Designing a minibinder against a pyridoxamine 5'-phosphate oxidase family protein

A tyrosine on a loop, with its broad ring and polar tip, was the landmark of this site on a pyridoxamine 5'-phosphate oxidase family protein from a Dehalococcoidia bacterium. The site also included hydrophobic strand residues and several charged side chains. All effects on binding described here were computed by predicting structures, and none was measured at the bench.

Target sequence: MIVGVERDSGPPSLSPSYYVMDGQDMLISTTSKRQKARSVRKNPEITLCVLDESFPFPYLTVYGKGAIDDDPTAALDVIIRIRERVSGKPLDEAGRKQAAETVEQEGRVALRVTPERFFSTPARAGQRRS

Starting binder, a helical protein of 93 residues: SRRERLFERTERRLGRAARQARRRGDNDIFYAFYAAYLYFRFLRRRARRGSFKEVRREARREARRLPPRFREHFLDVIDDSSSDLAFIWENLQ

In silico complex, binder last:
């Protein structure tokens, strides 16, 4: 999965991240020091490019609003869920402890993205921007 | 290996995405997808290495050889994916 964050005056910052769903929202683990987190705090408008094997197209562009949750519990939940998805099994206590250490040591935060618009064939279907 | 297969699938998906972005003329998206593609190709080729920390260090050195347009994206990919990849390295064979 690729996450892009629009900048005020520069090119969008895109980087791959795993994500999990919370209802219709997307949850992503990032660090409070990364440009992605700083950009979202300044301007909640966010653009994602999402890759999924089930798509009939190479990627889905998602426009929406981002919010940074500084609560370490939120960041921990996201990291645990991603790791369980990747491994295919629940984390044991040692794994949960290691995830908590990662959150603290790296200053991890949860980025919640609330989608508002989607493009399956970007720009072709008609301008998603006014 | 499970690591190698995961990176191979990711590399392929990023390659398709980069080609689509290039066809659409979305240069910044293309640079990001292509930089990520290069990184996952790098990871696939080293999927059997015992230390992700060493692989990451090597990747950061290789980033200096990339054109500036790709280098920032490549470094971002390395930094943003490091937690997940460290986990993958320790938990997938």
């Amino acid at each position: 999965m690729i996450v892009g964050v629009e900048r005020d005056s520069g090119p969008p910052s895109l980087s791959p991240s795993y994500y999990v769903m919370d209802g219709q929202d997307m949850l992503i683990s990032t660090t409070s020091k990364r440009q992605k987190a700083r950009s979202v705090r300044k301007n909640p408008e966010i653009t994602l490019c999402v890759l999924d094997e089930s798509f009939p197209f190479p990627y889905l562009t998602v426009y929406g609003k981002g919010a940074i949750d500084d609560d370490p519990t939120a960041a921990l939940d996201v990291i645990i869920r991603i790791r369980e998805r990747v491994s295919g099994k629940p984390l044991d206590e040692a794994g949960r402890k290691q995830a908590a250490e990662t959150v603290e040591q790296e200053g991890r935060v949860a980025l919640r993205v609330t989608p508002e618009r989607f493009f399956s064939t970007p720009a072709r279907a008609g301008q998603r921007r006014s | 290996s499970r690591r190698e297969r995961l990176f191979e699938r990711t590399e392929r998906r990023l390659g398709r995405a980069a080609r689509q972005a290039r066809r659409r003329g979305d240069n910044d998206i293309f640079y990001a997808f292509y930089a990520a593609y290069l990184y996952f190709r790098f990871l696939r080729r080293r999927a059997r290495r015992g230390s992700f920390k060493e692989v990451r260090r090597e990747a950061r050195r290789e980033a200096r050889r990339l054109p500036p347009r790709f280098r920032e994206h490549f470094l971002d990919v390395i930094d943003d994916s490091s937690s997940d990849l460290a986990f993958i390295w320790e938990n997938l064979q």

In the starting model, binder helix 1 lay against target L51, E53, P58 and Y59. Helix 2 placed I29 and F33 on a hydrophobic patch that included target L14 and C49, while helix 4 ran past target P16, Y18, R34 and V86. Each variant was made from the best binder so far, called the template, and compared with it. Substitutions always refer to the binder.

The first variant, R13I/A21I/R24Y, scored far below the template. Binder R13 had hydrogen-bonded to the backbone of target L51, and binder R24 to target Y59, which binder A21 only grazed. Isoleucine cannot donate a side-chain hydrogen bond, so lost polar anchoring may have contributed, but the variant could not be placed reliably on the target.

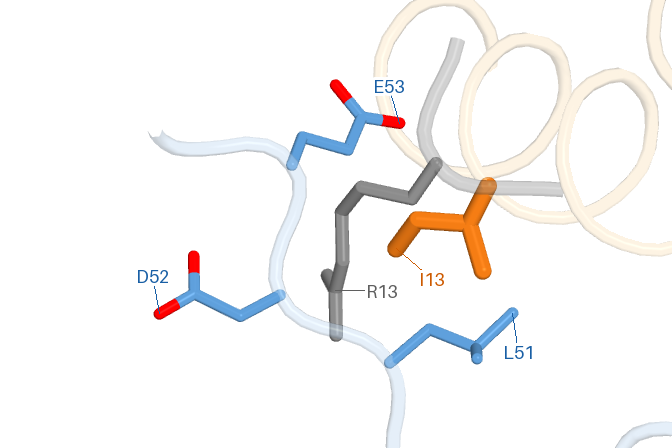
R13I is shown near target L51, D52 and E53, with the old side chain in gray, the new one in orange and the target's residues in blue. These views use one predicted model apiece and draw its polar contacts as dashes; the text counts only contacts that most of the models share.

R13A/D84K/F87Y also scored far below the template, and its position was uncertain. Besides shortening binder R13, it reversed a charge beside target Y18 and added a hydroxyl to the ring resting on target R83. Any of the three could have been responsible.

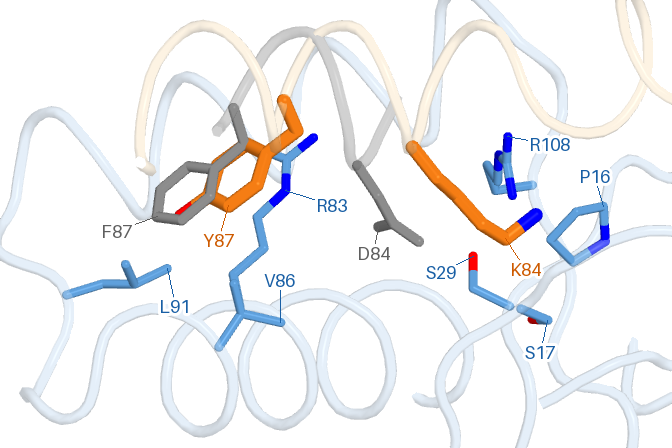
D84K and F87Y are shown with target P16, R83, V86 and R108.

L6M/R16M scored about level with the template and was not kept. Binder positions 6 and 16 only brushed target Y18 and P58, respectively, before and after, and M6 added a faint touch on target V86. Such marginal contacts probably offered little to gain or lose.

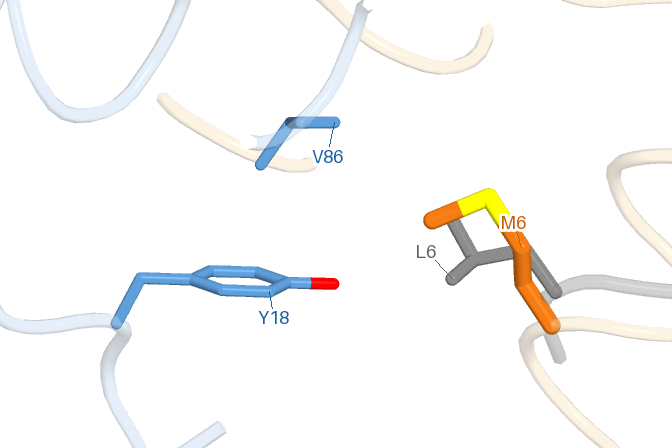
L6M is shown beside target Y18 and V86.

With L14K/I29N/S83H, the design scored below the template. Binder L14 had rested on target L51, and binder I29 on target L14 and C49, while binder S83 made only glancing contacts. No dependable arrangement emerged, but lysine and asparagine are costly to remove from water and plausibly suited the hydrophobic patch poorly.

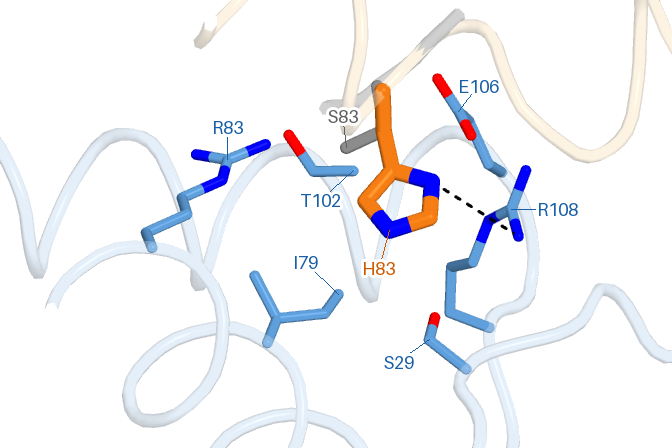
S83H is shown among target R83, T102, E106 and R108.

A17V/R24A/F87H scored far below the template. It enlarged a residue close to target L51 and P58, removed the hydrogen-bond donor to target Y59, and made the ring on target R83 smaller and more polar. The modelled complex was too uncertain to show which mattered.

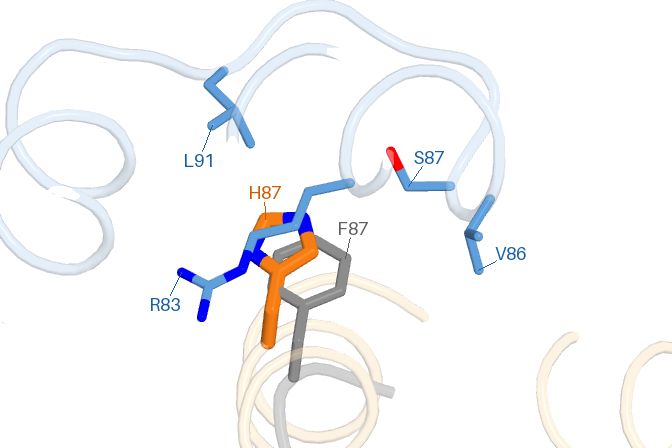
F87H is shown with target R83, V86, S87 and L91.

The variant A17E/A36G/V77A scored below the template and had no well-defined placement. Binder A36 and V77 had both touched target P16, so trimming them may have uncovered the proline. Glycine also tends to weaken helices, and the glutamate introduced a charge where alanine had been near target L51.

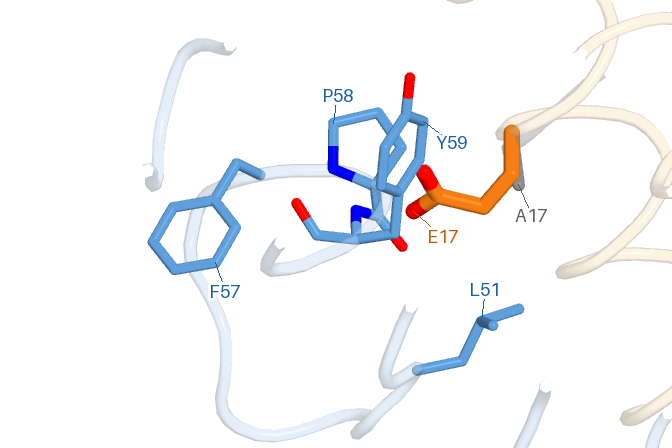
A17E is shown near target L51, P58 and Y59, with the variant laid onto the template's pose.

L14V/D28F/I29M scored below the template too. The original residues had contacted target L51, P11, and the L14 and C49 pair, respectively. All three replacements were hydrophobic, which suggested that greasiness alone was not enough, although their contacts could not be trusted.

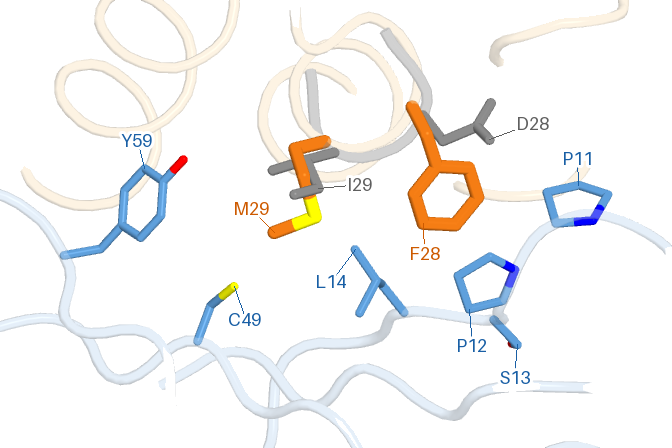
I29M and D28F are shown with target P11, L14, C49 and Y59.

On its own, I29A scored below the template. Isoleucine had packed against target L14 and C49, whereas alanine scarcely reached the leucine. This single substitution pointed to a need for enough nonpolar bulk to fill that space.

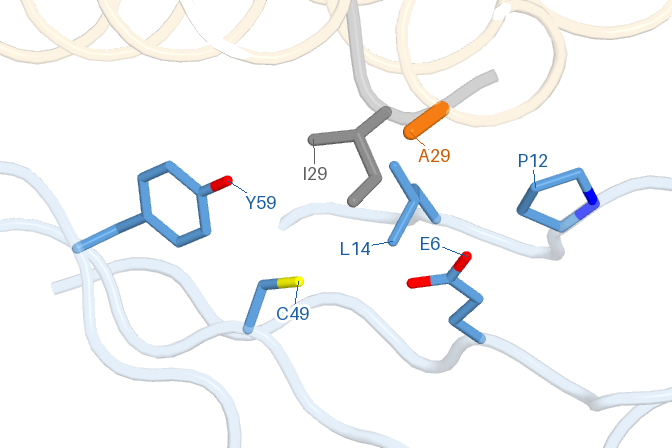
I29A is shown beside target L14, C49 and Y59.

L14Y/Q20A/F30Y scored above the template and replaced it. Binder Y14 kept the contact with target L51 and extended to target I2 and P16. Binder A20 held target P58 but let go of Y59, and binder Y30, like the phenylalanine before it, made no consistent contact. Elsewhere, binder R16 settled onto target P58, while binder D28 and F40 lost their packing. The wider reach of the ring at position 14 was an appealing explanation, but no variant isolated it.

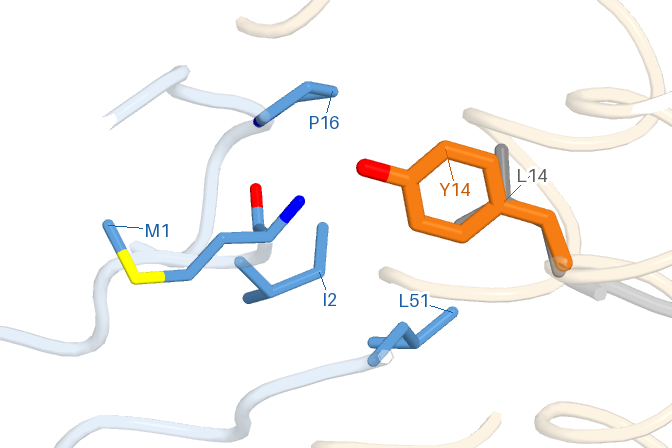
L14Y is shown with target M1, I2, P16 and L51.

Against this new template, R24A/D80E scored lower. Alanine gave up the hydrogen bond to target Y59 and most of the contact with target P122. Binder D80 had formed salt bridges with target R34 and K36; glutamate kept only the K36 bridge and added a hydrogen bond to the backbone of target Q35. The whole binder also shifted, and the two effects could not be separated.

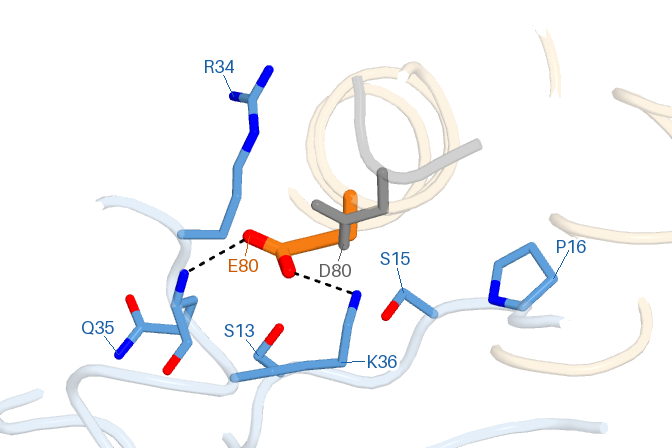
D80E is shown among target S15, R34, Q35 and K36.

R16L/R24W/V77F scored below the template. Binder L16 still met target P58, and binder F77 still met target P16, so the larger ring gained no new partner. Tryptophan lay on target T121 and P122 without arginine's hydrogen bond to target Y59. The binder moved, gaining some contacts but losing that of its D84 with target Y18, perhaps to accommodate the added bulk.

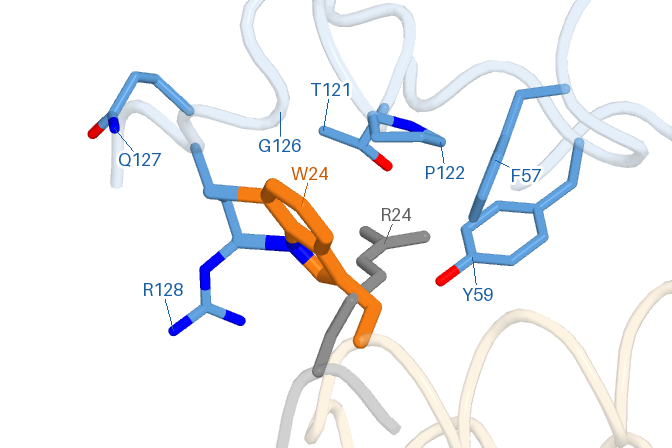
R24W is shown with target Y59, T121 and P122.

D80E/S81L scored above the template and was carried forward. Binder S81 had made no stable contact, whereas leucine packed against target P16 and Y18. Binder E80 lost aspartate's hydrogen bond to target S15 but retained both salt bridges. Leucine is a natural partner for proline and tyrosine rings, and D80E had already appeared in a lower-scoring pair, so S81L seemed the likelier contributor, though it was never tested alone.

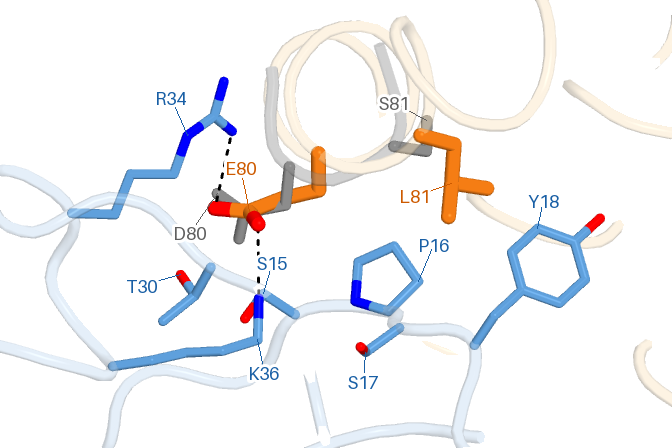
D80E and S81L are shown with target P16, Y18, R34 and K36.

The substitution F87Q scored below the template. Phenylalanine had covered target R83, S87 and L91; glutamine kept R83 and reached target Q98 but lost the other two. A broad nonpolar ring probably fitted the leucine and the arginine's hydrocarbon stem better than a flexible amide did.

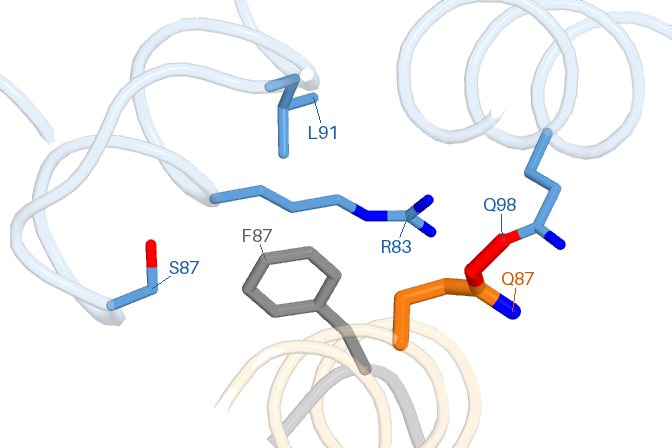
F87Q is shown near target R83, S87, L91 and Q98.

D84I scored above the template and took its place. Aspartate had packed against target Y18, and isoleucine contacted both Y18 and target V86. Here the predicted gain belonged to one substitution. It likely came from replacing a charge, which prefers water, with a hydrophobic side chain spanning two largely nonpolar neighbours.

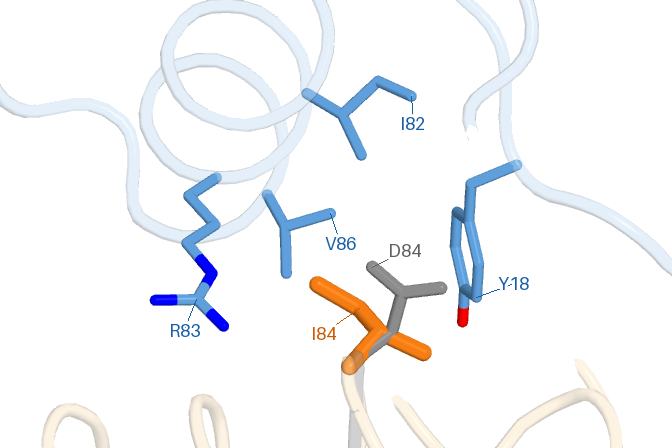
D84I is shown with target Y18, I82, R83 and V86.

E80Y/S83Q/I84L scored far below the template, with no credible docking. Tyrosine removed the charge that had paired with target R34 and K36, a plausible cause. However, the variant also enlarged binder S83 near target R83 and reshaped the side chain on target Y18 and V86.

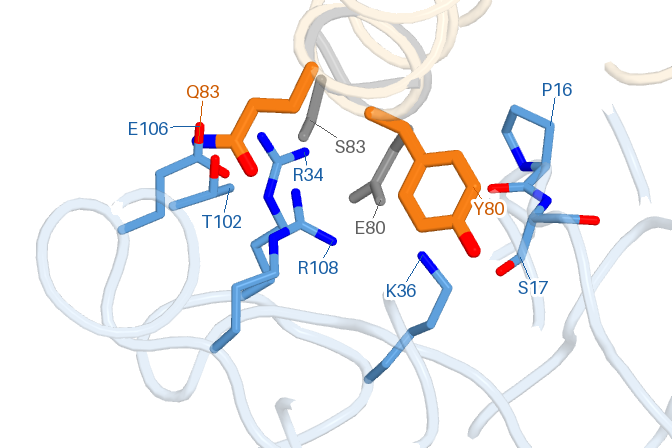
E80Y and S83Q are shown near target R34, K36, E106 and R108, with the variant overlaid on the template's pose.

For R12Y/D28F/I84W, the result was a score below the template. Binder Y12 lost arginine's salt bridge to target E53. Binder F28 gained packing on target P11, P12 and L14, while binder W84 kept target Y18 and traded target V86 for S29, I79, I82 and R83. The broader contacts did not explain the decline; the missing salt bridge or an oversized tryptophan may have outweighed them.

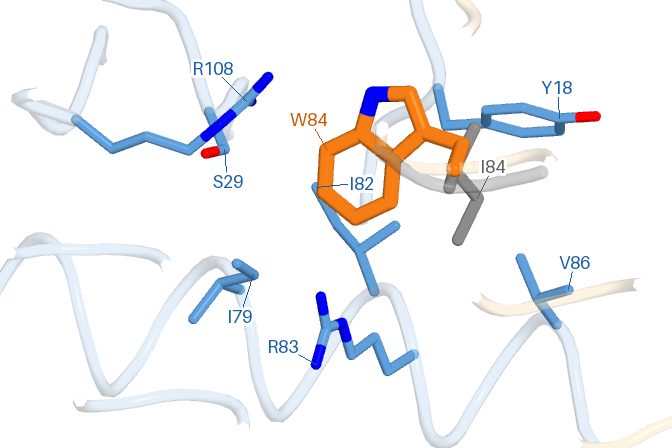
I84W is shown among target Y18, S29, I79, I82, R83 and V86.

R16K scored about the same as the template, which was retained. Arginine had leaned on target P58, and lysine only skimmed it. That packing apparently contributed little, at least while the positive charge was preserved.

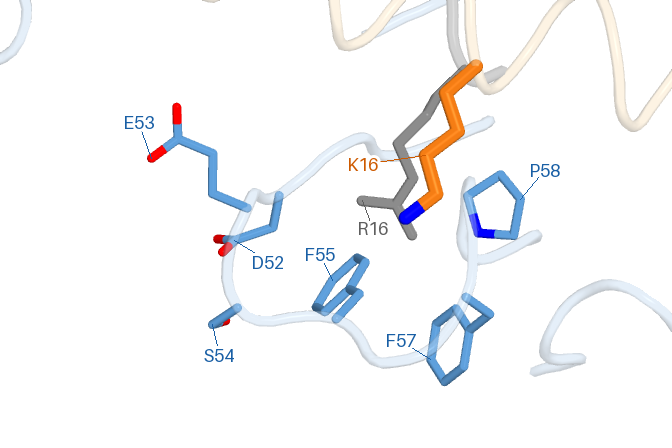
R16K is shown near target E53, F55, F57 and P58.

The best design overall was therefore the one produced by D84I. It carried L14Y/Q20A/F30Y/D80E/S81L/D84I, scored far above the starting binder and had a confidently predicted interface.

Final sequence: SRRERLFERTERRYGRAARAARRRGDNDIYYAFYAAYLYFRFLRRRARRGSFKEVRREARREARRLPPRFREHFLDVIDELSSILAFIWENLQ

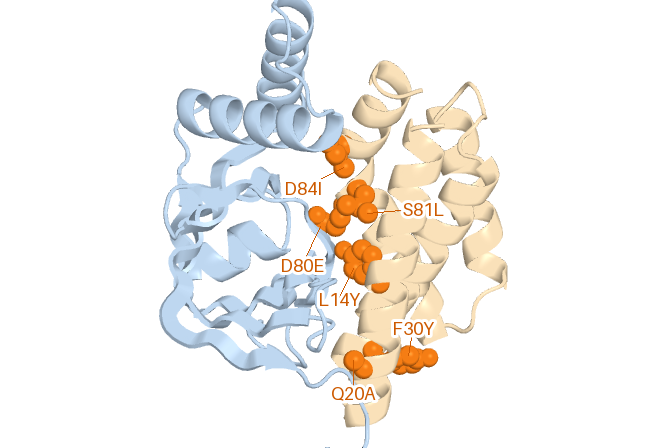
The whole final complex is shown with the target in pale blue, the binder in pale orange and the side chains that differ from the start as orange spheres.

For this target, the predictions favored a hydrophobic face on binder helix 4: valine at 77 and leucine at 81 over target P16, isoleucine at 84 across target Y18 and V86, and phenylalanine at 87 against target R83, S87 and L91. A second hydrophobic group, binder Y14, I29 and F33, covered target I2, L14, C49 and L51. The evidence was firmest at binder positions 29, 84 and 87, where single substitutions changed the outcome; F33 was never varied.

Around these patches, the favored design had an acid at binder position 80 facing target R34 and K36, and arginines at 12 and 13 facing target E53. Every variant that removed one of these charges, or binder R24, scored lower, though always alongside other substitutions. The predictions argued against shrinking position 29, leaving aspartate at 84 or putting a polar side chain at 87, and more tentatively against adding large aromatics at 28, 77 or 84 simply to gain contact.